The target was the eukaryotic ribosomal protein L22e.

Target sequence: MSKPAAKPATKAGAKPAAGKGGKNAPKHKFIIDYARPVSDQIFDTAAFEKFLHDHIKVDGKEGNLGDKVKIHKNDQRLTLTSQIPFSKRYLKYLTKKFLKKSTLRDFIRVVASSKDTYELRFFNLSTGDEEEE

Starting binder sequence: GYTREQREALFRLGLRRFREAMRIADETARRADPELYRAVMRLRRLARRYEGYLREAFENQDDITLYIDVNVMAVMLRMARELAAQ

Modelled complex:
Amino acid sequence: MSKPAAKPATKAGAKPAAGKGGKNAPKHKFIIDYARPVSDQIFDTAAFEKFLHDHIKVDGKEGNLGDKVKIHKNDQRLTLTSQIPFSKRYLKYLTKKFLKKSTLRDFIRVVASSKDTYELRFFNLSTGDEEEE
Amino acid sequence: GYTREQREALFRLGLRRFREAMRIADETARRADPELYRAVMRLRRLARRYEGYLREAFENQDDITLYIDVNVMAVMLRMARELAAQ
Repeated sequence: MSKPAAKPATKAGAKPAAGKGGKNAPKHKFIIDYARPVSDQIFDTAAFEKFLHDHIKVDGKEGNLGDKVKIHKNDQRLTLTSQIPFSKRYLKYLTKKFLKKSTLRDFIRVVASSKDTYELRFFNLSTGDEEEE
Repeated sequence: GYTREQREALFRLGLRRFREAMRIADETARRADPELYRAVMRLRRLARRYEGYLREAFENQDDITLYIDVNVMAVMLRMARELAAQ
């Protein structure tokens, strides 16, 4: 990409040859859907991204993700991809830790909404916590 | 960071939202059937907990937490109004 200068660029298709890499394809992909608390302005997405970056351990060290774990976010969700073993449960653990640090844990639950996705949901007043197991 | 005036204004807004949520909840509780009454009591407990967090954030000059907890109070107020509409 360029500023125009940068190219537009025809061979802008840099290359799929590099990008095809089956050997470098992410082995795991997980999503945190935080659209609801973000819309109510109670969830700081930049702080959450930084927290995950700083607390995910790779080769026993925190804060050094390298090319092995990648994090992308927008205002609706955070996507984490990993080349190394990385469990959905580990992401849930870190998410709960962030919520506790941010005083939101008592109000927001981390709920599996699909195989690869957690959703941040508000505590359900009508049914109570008993039904969220 | 927030100025002292900004921090105090946010704190007052959070307390206004809390007090209004509690007023609505108390009015709703007086007429509630058992299921609605339980939901209202859960709301009251949760809102009181976040009033505590709001005061702590204010006293500690924790502006990020203060901003978040003020907005949590807006959510509590909305929930109180939703319960009151039942």

All structures and binding effects were computed rather than measured, and may be mistaken.

## Variant 1: N71S

N71S, in helix 3 of the binder, seemed to hurt predicted binding badly relative to the parent (the best design so far, here the starting one). Asn71 had rested against target Gln41 and hydrogen-bonded to its backbone, whereas serine contacted target Ile42 instead. Binder Tyr67 and Ile68 also lost their contacts with Gln41 and Ile42, respectively, although binder Leu46 gained one with target Phe123. Serine was probably too short to replace the amide that anchored the helix to this target loop. The parent was kept.

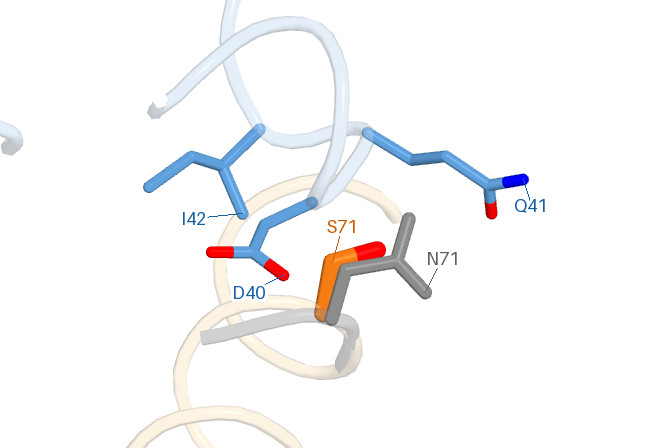
N71S near target Asp40, Gln41 and Ile42, with the old side chain in gray, the new one in orange and target residues in blue. The close-ups each come from a single predicted structure, whose polar contacts are dashed; the text counts only contacts that most of the models share.

## Variant 2: R42E and N71R

In brief, the prediction for R42E with N71R was much worse. Binder Arg42, in helix 2, had lain against target Phe123, Leu125 and Gly128 and hydrogen-bonded to the backbone of Leu125 and Ser126, while Asn71 had held target Gln41. The variant could not be placed reliably on the target. Glutamate may have been repelled by the target's acidic tail, or arginine may have been too long for the site at Gln41, but the effects could not be separated. Neither replacement was retained.

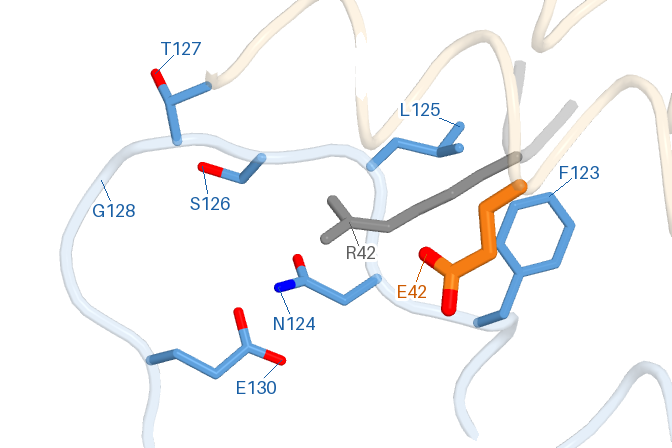
R42E near target Phe123, Leu125, Ser126 and Gly128.

## Variant 3: V72Y

The computed verdict on V72Y was a large loss. Binder Val72, in helix 3, had made a nonpolar contact with target Ile42, and with tyrosine no dependable binding arrangement emerged. A site suited to a small branched side chain plausibly lacked room for a phenol ring. Valine was kept.

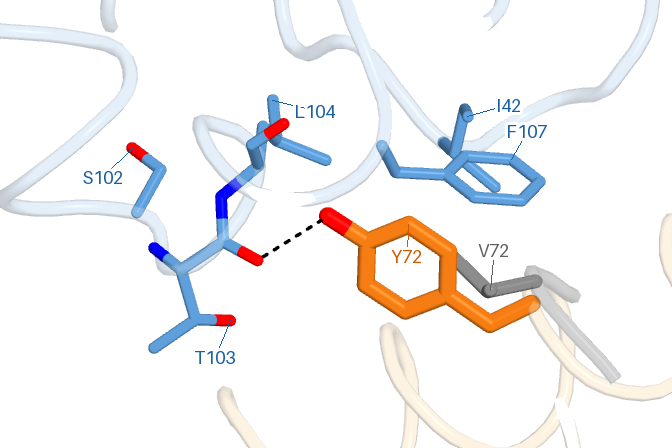
V72Y near target Ile42, Thr103, Leu104 and Phe107.

## Variant 4: V75R

V75R appeared to weaken modelled binding severely. Binder Val75, one helical turn beyond Val72, had sat against target Asp40 and Phe122. The variant's position on the target was too uncertain to assign contacts. Although arginine could in principle pair with Asp40, fitting a long, charged side chain beside Phe122 probably cost more than any such pairing offered. The replacement was discarded.

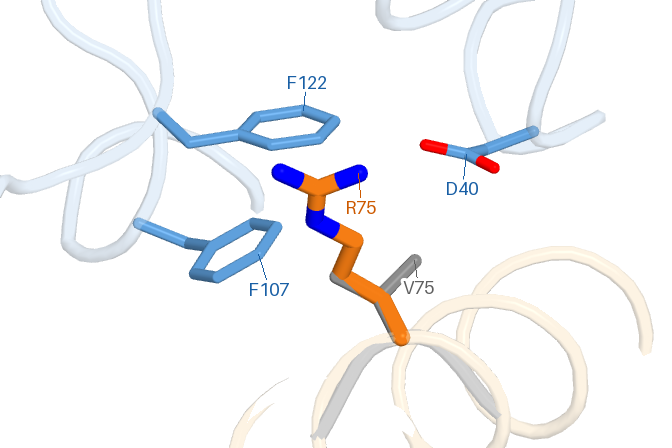
V75R laid onto the parent's pose, near target Asp40, Phe107 and Phe122.

## Variant 5: I64K

In a word, the prediction for I64K was better. Binder Ile64, early in helix 3, had made no lasting contact with the target, whereas lysine formed a salt bridge with target Asp44. Its length and positive charge apparently extended the interface to an acidic residue that isoleucine could not engage. This variant became the parent.

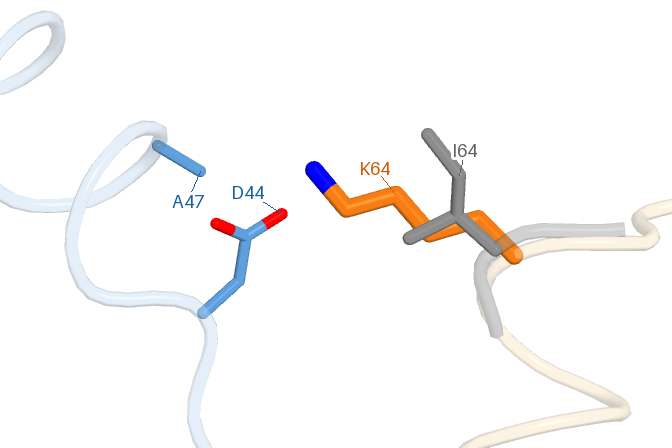
I64K near target Asp44 and Ala47.

## Variant 6: L43R

For L43R, the computed call was much worse. Binder Leu43, in helix 2, had nestled against target Leu125, but arginine only grazed Leu125 and Phe123, and the binder shifted on the target. Binder Arg42 lost its hold on Leu125, and binder Tyr50 lost contact with target Asp106. Introducing a charge into a leucine-to-leucine contact probably unsettled this end of the interface. The parent was unchanged.

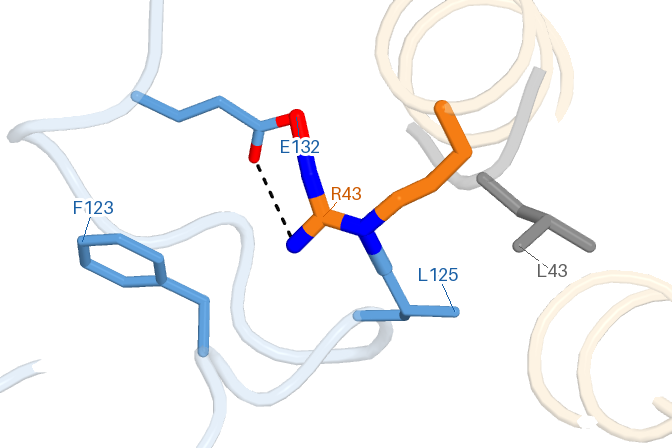
L43R near target Phe123, Leu125 and Glu132.

## Variant 7: D69K

D69K seemed to help predicted binding. Binder Asp69, in helix 3, had only brushed target Thr103, while lysine hydrogen-bonded to it. The gain came despite the loss of the hydrogen bond from binder Tyr53 to target Asp106 and the contact between binder Met79 and target Leu125. Lysine's longer reach offered a likely explanation, and removing a negative charge facing an acidic target surface may also have contributed. D69K was carried forward with I64K.

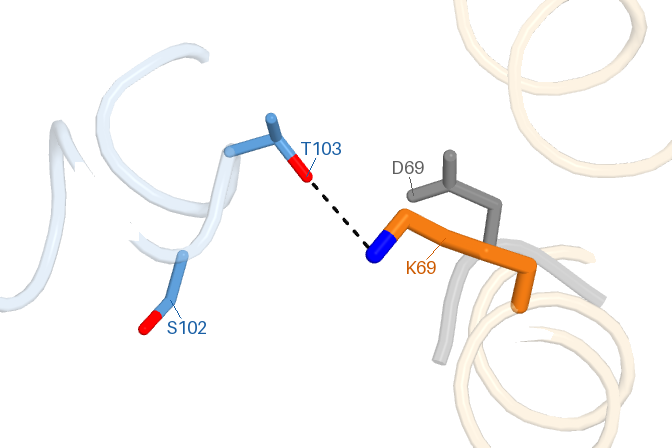
D69K near target Ser102 and Thr103.

## Variant 8: L13E

The prediction for L13E was best summed up as neutral. Position 13 lay in helix 1 of the binder, and neither leucine nor glutamate engaged the target consistently. Distance from the interface presumably made even this change from nonpolar to acidic unimportant for the modelled interaction. Leucine was retained.

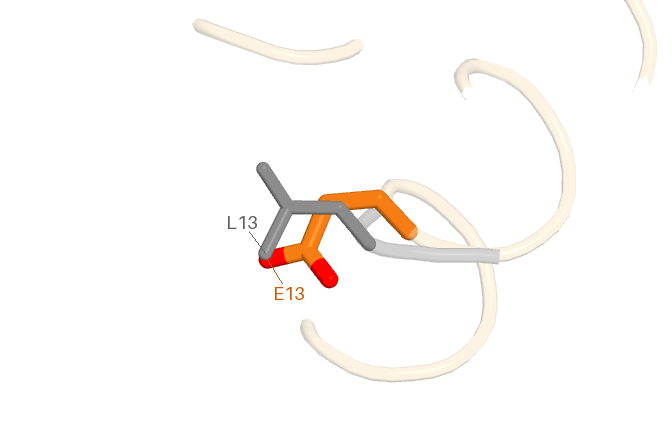
L13E, with no target residue close enough to be drawn.

## Variant 9: N71D

The computed verdict on N71D was worse. Binder Asn71 had hydrogen-bonded to the backbone of target Gln41, but aspartate made only glancing contact with target Asp40, Gln41 and Ile42. Binder Tyr67 also lost its bond to Gln41. Contacts gained elsewhere, from binder Arg42, Tyr53 and Met79 to target Ser126, Asp106 and Leu125, respectively, did not compensate.

Aspartate resembles asparagine in shape, but lacks its hydrogen-bond donor and here placed a negative charge near Asp40. Together with N71S, this suggested that the site needed both the reach and the neutral amide of asparagine, which was kept.

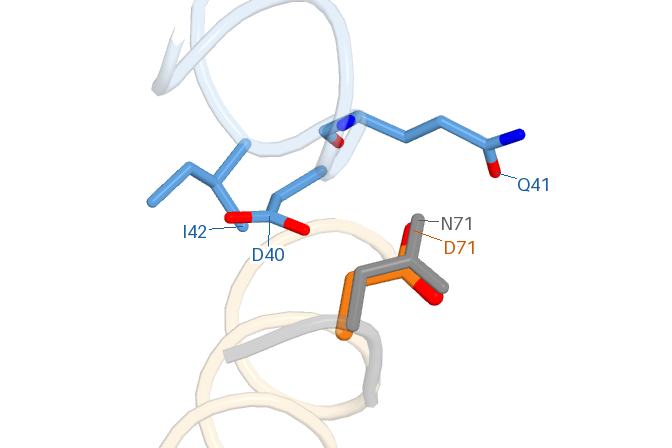
N71D near target Asp40, Gln41 and Ile42.

## Variant 10: V72G

V72G appeared to be very damaging to predicted binding. In this parent, binder Val72 contacted both Ile42 and Phe107 of the target, whereas glycine scarcely reached Ile42. Binder Tyr50 also lost its close fit against target Thr103 and Asp106, although Tyr53 regained its bond to Asp106. Glycine probably left a hydrophobic gap and may have loosened the helix. With tyrosine also disfavored, the site seemed to call for a side chain of about valine's size, and valine stayed.

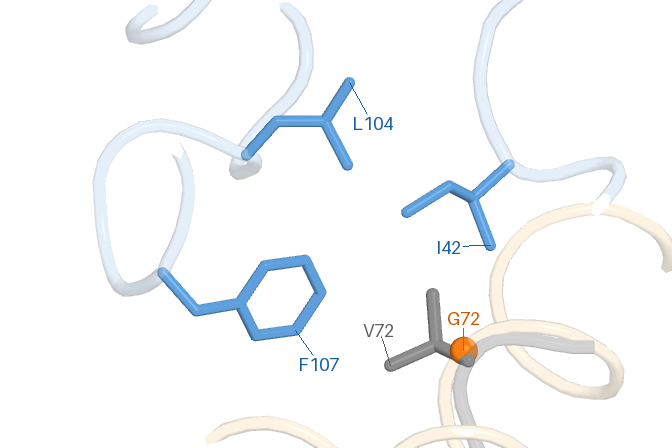
V72G near target Ile42, Leu104 and Phe107.

## Variant 11: L43K

Put briefly, the modelled result for L43K was far worse. Lysine still lay against target Leu125, as binder Leu43 had, and binder Leu83 gained a contact with the same residue. The contacts therefore did not explain the decline. As with arginine, the cost of holding a charge against a nonpolar surface was a plausible cause. The replacement was dropped.

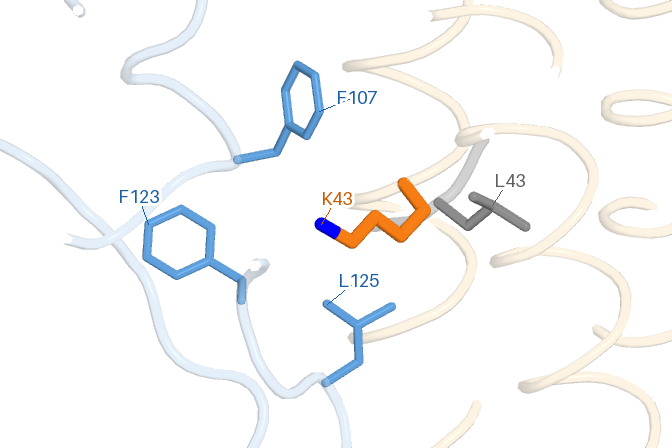
L43K near target Phe107, Phe123 and Leu125.

## Variant 12: A85R

For A85R, the computed call was no appreciable difference. Binder Ala85, at the end of helix 3, had no persistent target contact, and arginine acquired none. An added positive charge apparently offered little without an acidic partner within reach. The parent was kept.

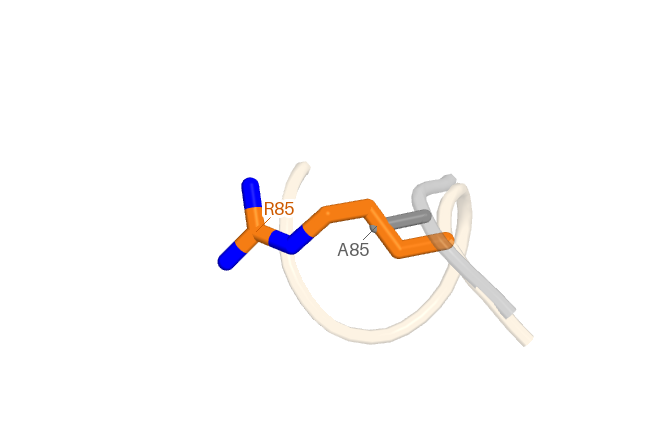
A85R, with no target residue near enough to be shown.

## Variant 13: R42Q

R42Q seemed not to matter for predicted binding. In this parent, binder Arg42 hydrogen-bonded to the backbone of target Leu125, while glutamine made only marginal contact with that residue. The bond thus appeared dispensable, perhaps because it lay at the edge of the interface, where water could replace it. Arginine remained in place.

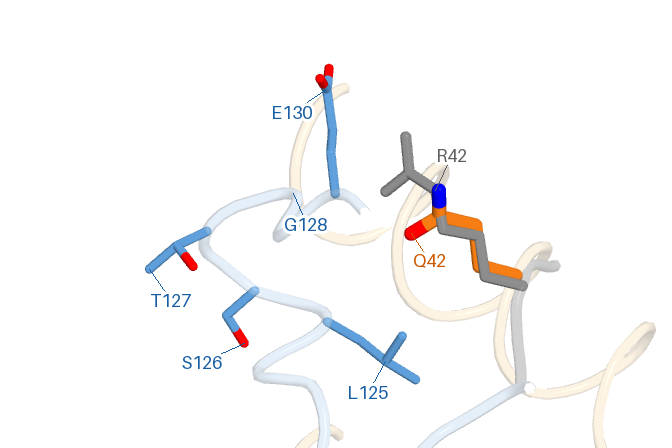
R42Q near target Leu125, Ser126, Gly128 and Glu130.

## Variant 14: A47V and Y50Q

In a word, A47V with Y50Q was predicted to be better. Both positions lay in helix 2 of the binder, and residue 47 had no regular target contact as either alanine or valine. Tyr50 had lain against target Thr103, Asp106 and Phe107 and hydrogen-bonded to the Thr103 backbone. Glutamine preserved that bond and the Phe107 contact, while binder Lys69 gained a bond to the Thr103 backbone.

The slimmer glutamine may have made room for Lys69, and valine may have altered packing within the binder. Neither replacement was tested alone, so neither could be given the credit. Both entered the new parent.

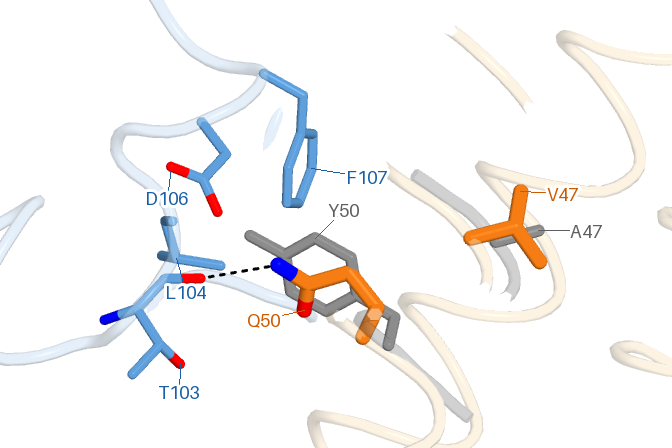
Y50Q and A47V, with target Thr103, Leu104, Asp106 and Phe107.

## Variant 15: L43W

The computed verdict on L43W was a decline. Tryptophan maintained the contact of binder Leu43 with target Leu125, but binder Ala39 and Arg42 lost theirs, and binder Leu46 parted from target Phe107. A new hydrogen bond from binder Gln50 to target Asp106 did not offset this. The bulky ring probably crowded its neighbors away from the target, suggesting that size mattered here as well as hydrophobicity. Leucine was kept.

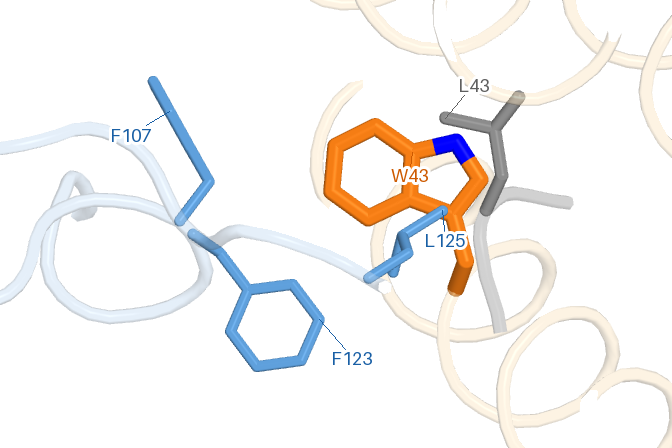
L43W near target Phe107, Phe123 and Leu125.

## Variant 16: Y67H

Y67H appeared to have little effect on modelled binding. Binder Tyr67, in helix 3, had hydrogen-bonded to target Gln41, whereas the shorter histidine made no sustained contact. That bond therefore seemed to contribute little, and its loss was unlikely to explain the earlier declines at binder position 71. The replacement was not adopted.

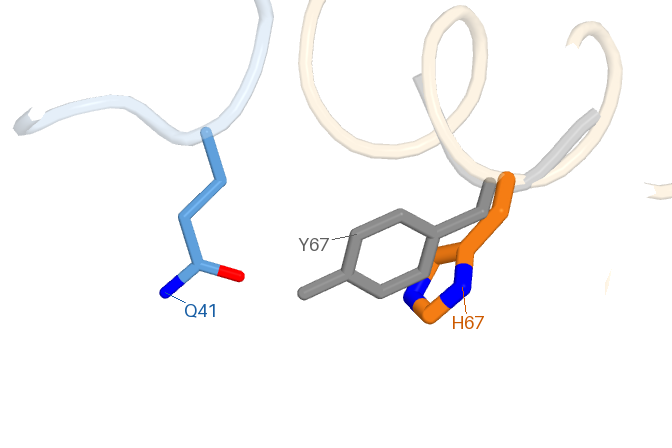
Y67H near target Gln41.

## Variant 17: R42L

In short, R42L was predicted to be neutral. Binder Arg42 now lay against target Leu125 and hydrogen-bonded to the backbone of target Asp129. Leucine kept only the nonpolar contact. Arginine's changing partners from parent to parent, and the tolerance of both glutamine and leucine, suggested a loose association with the target's tail. The parent was retained.

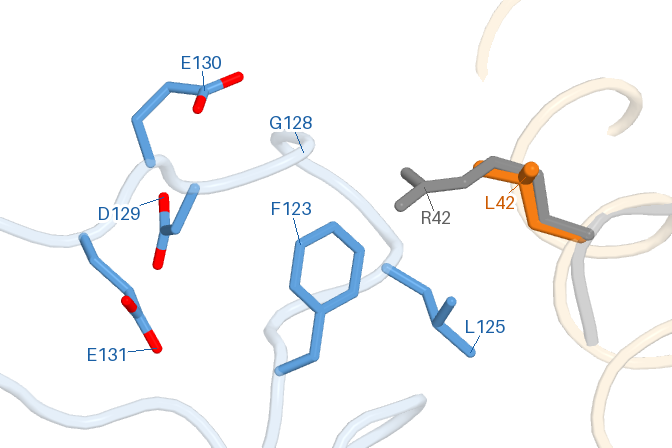
R42L near target Phe123, Leu125, Gly128 and Asp129.

## Variant 18: L43I and Y67F

For L43I with Y67F, the computed call was essentially no difference. Like binder Leu43, isoleucine rested against target Leu125. Phenylalanine, lacking the hydroxyl of binder Tyr67, exchanged a hydrogen bond to target Gln41 for a nonbonded contact with it. The result was consistent with a preference for a medium-sized aliphatic residue at 43 and a dispensable bond at 67, although opposing effects could not be excluded. Neither replacement was carried forward.

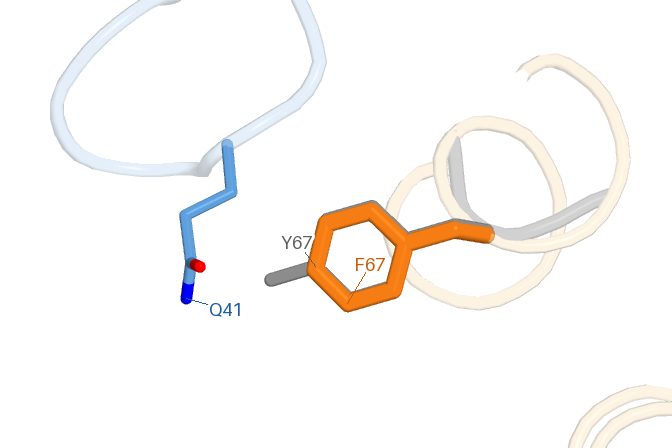
Y67F near target Gln41.

## Final design and target preferences

The best design was variant 14, which carried A47V, Y50Q, I64K and D69K. It was predicted to bind far better than the starting design, with a confidently modelled interface.

Final binder sequence: GYTREQREALFRLGLRRFREAMRIADETARRADPELYRAVMRLRRLVRRQEGYLREAFENQDDKTLYIKVNVMAVMLRMARELAAQ

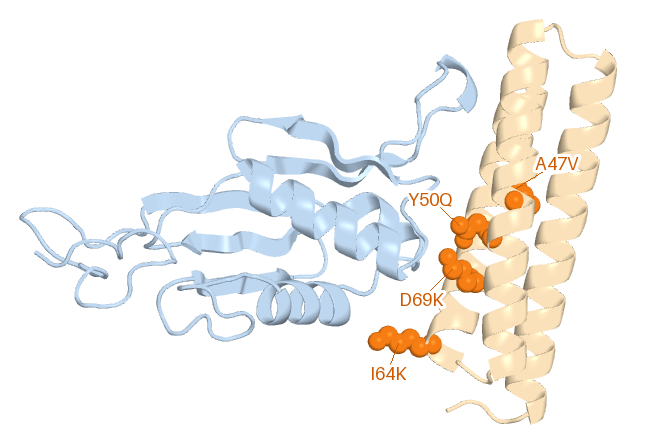
The final complex, with the target in pale blue, the binder in pale orange and side chains that differ from the start as orange spheres.

The predictions favored a closely fitted nonpolar center on binder helices 2 and 3. This meant valine at 72 against target Ile42 and Phe107, valine at 75 against target Asp40, Ile42 and Phe122, and leucine or possibly isoleucine at 43 against target Leu125. Binder Leu46, Ile68 and Met76 added nonpolar contacts but were not varied.

Around this center, the predictions favored polar side chains able to reach specific target partners: Asn71 to the Gln41 backbone, Lys64 to Asp44 and Lys69 to Thr103. Binder Gln50, introduced together with Val47, also bonded to Thr103. Binder Arg49 and Arg78 formed salt bridges with target Asp106 and Asp40, respectively, although neither was tested and Arg78 also lay near the like charge of target Arg36. Binder positions 13 and 85 tolerated the replacements tried, as did 67, while 42 accepted glutamine or leucine.

The predictions argued against serine or aspartate at binder position 71, glycine or tyrosine at 72, tryptophan at 43, and the pairing of R42E with N71R. Positive charge was favored where it met an acidic or hydrogen-bonding partner, but strongly disfavored in the nonpolar contacts at 43 and 75.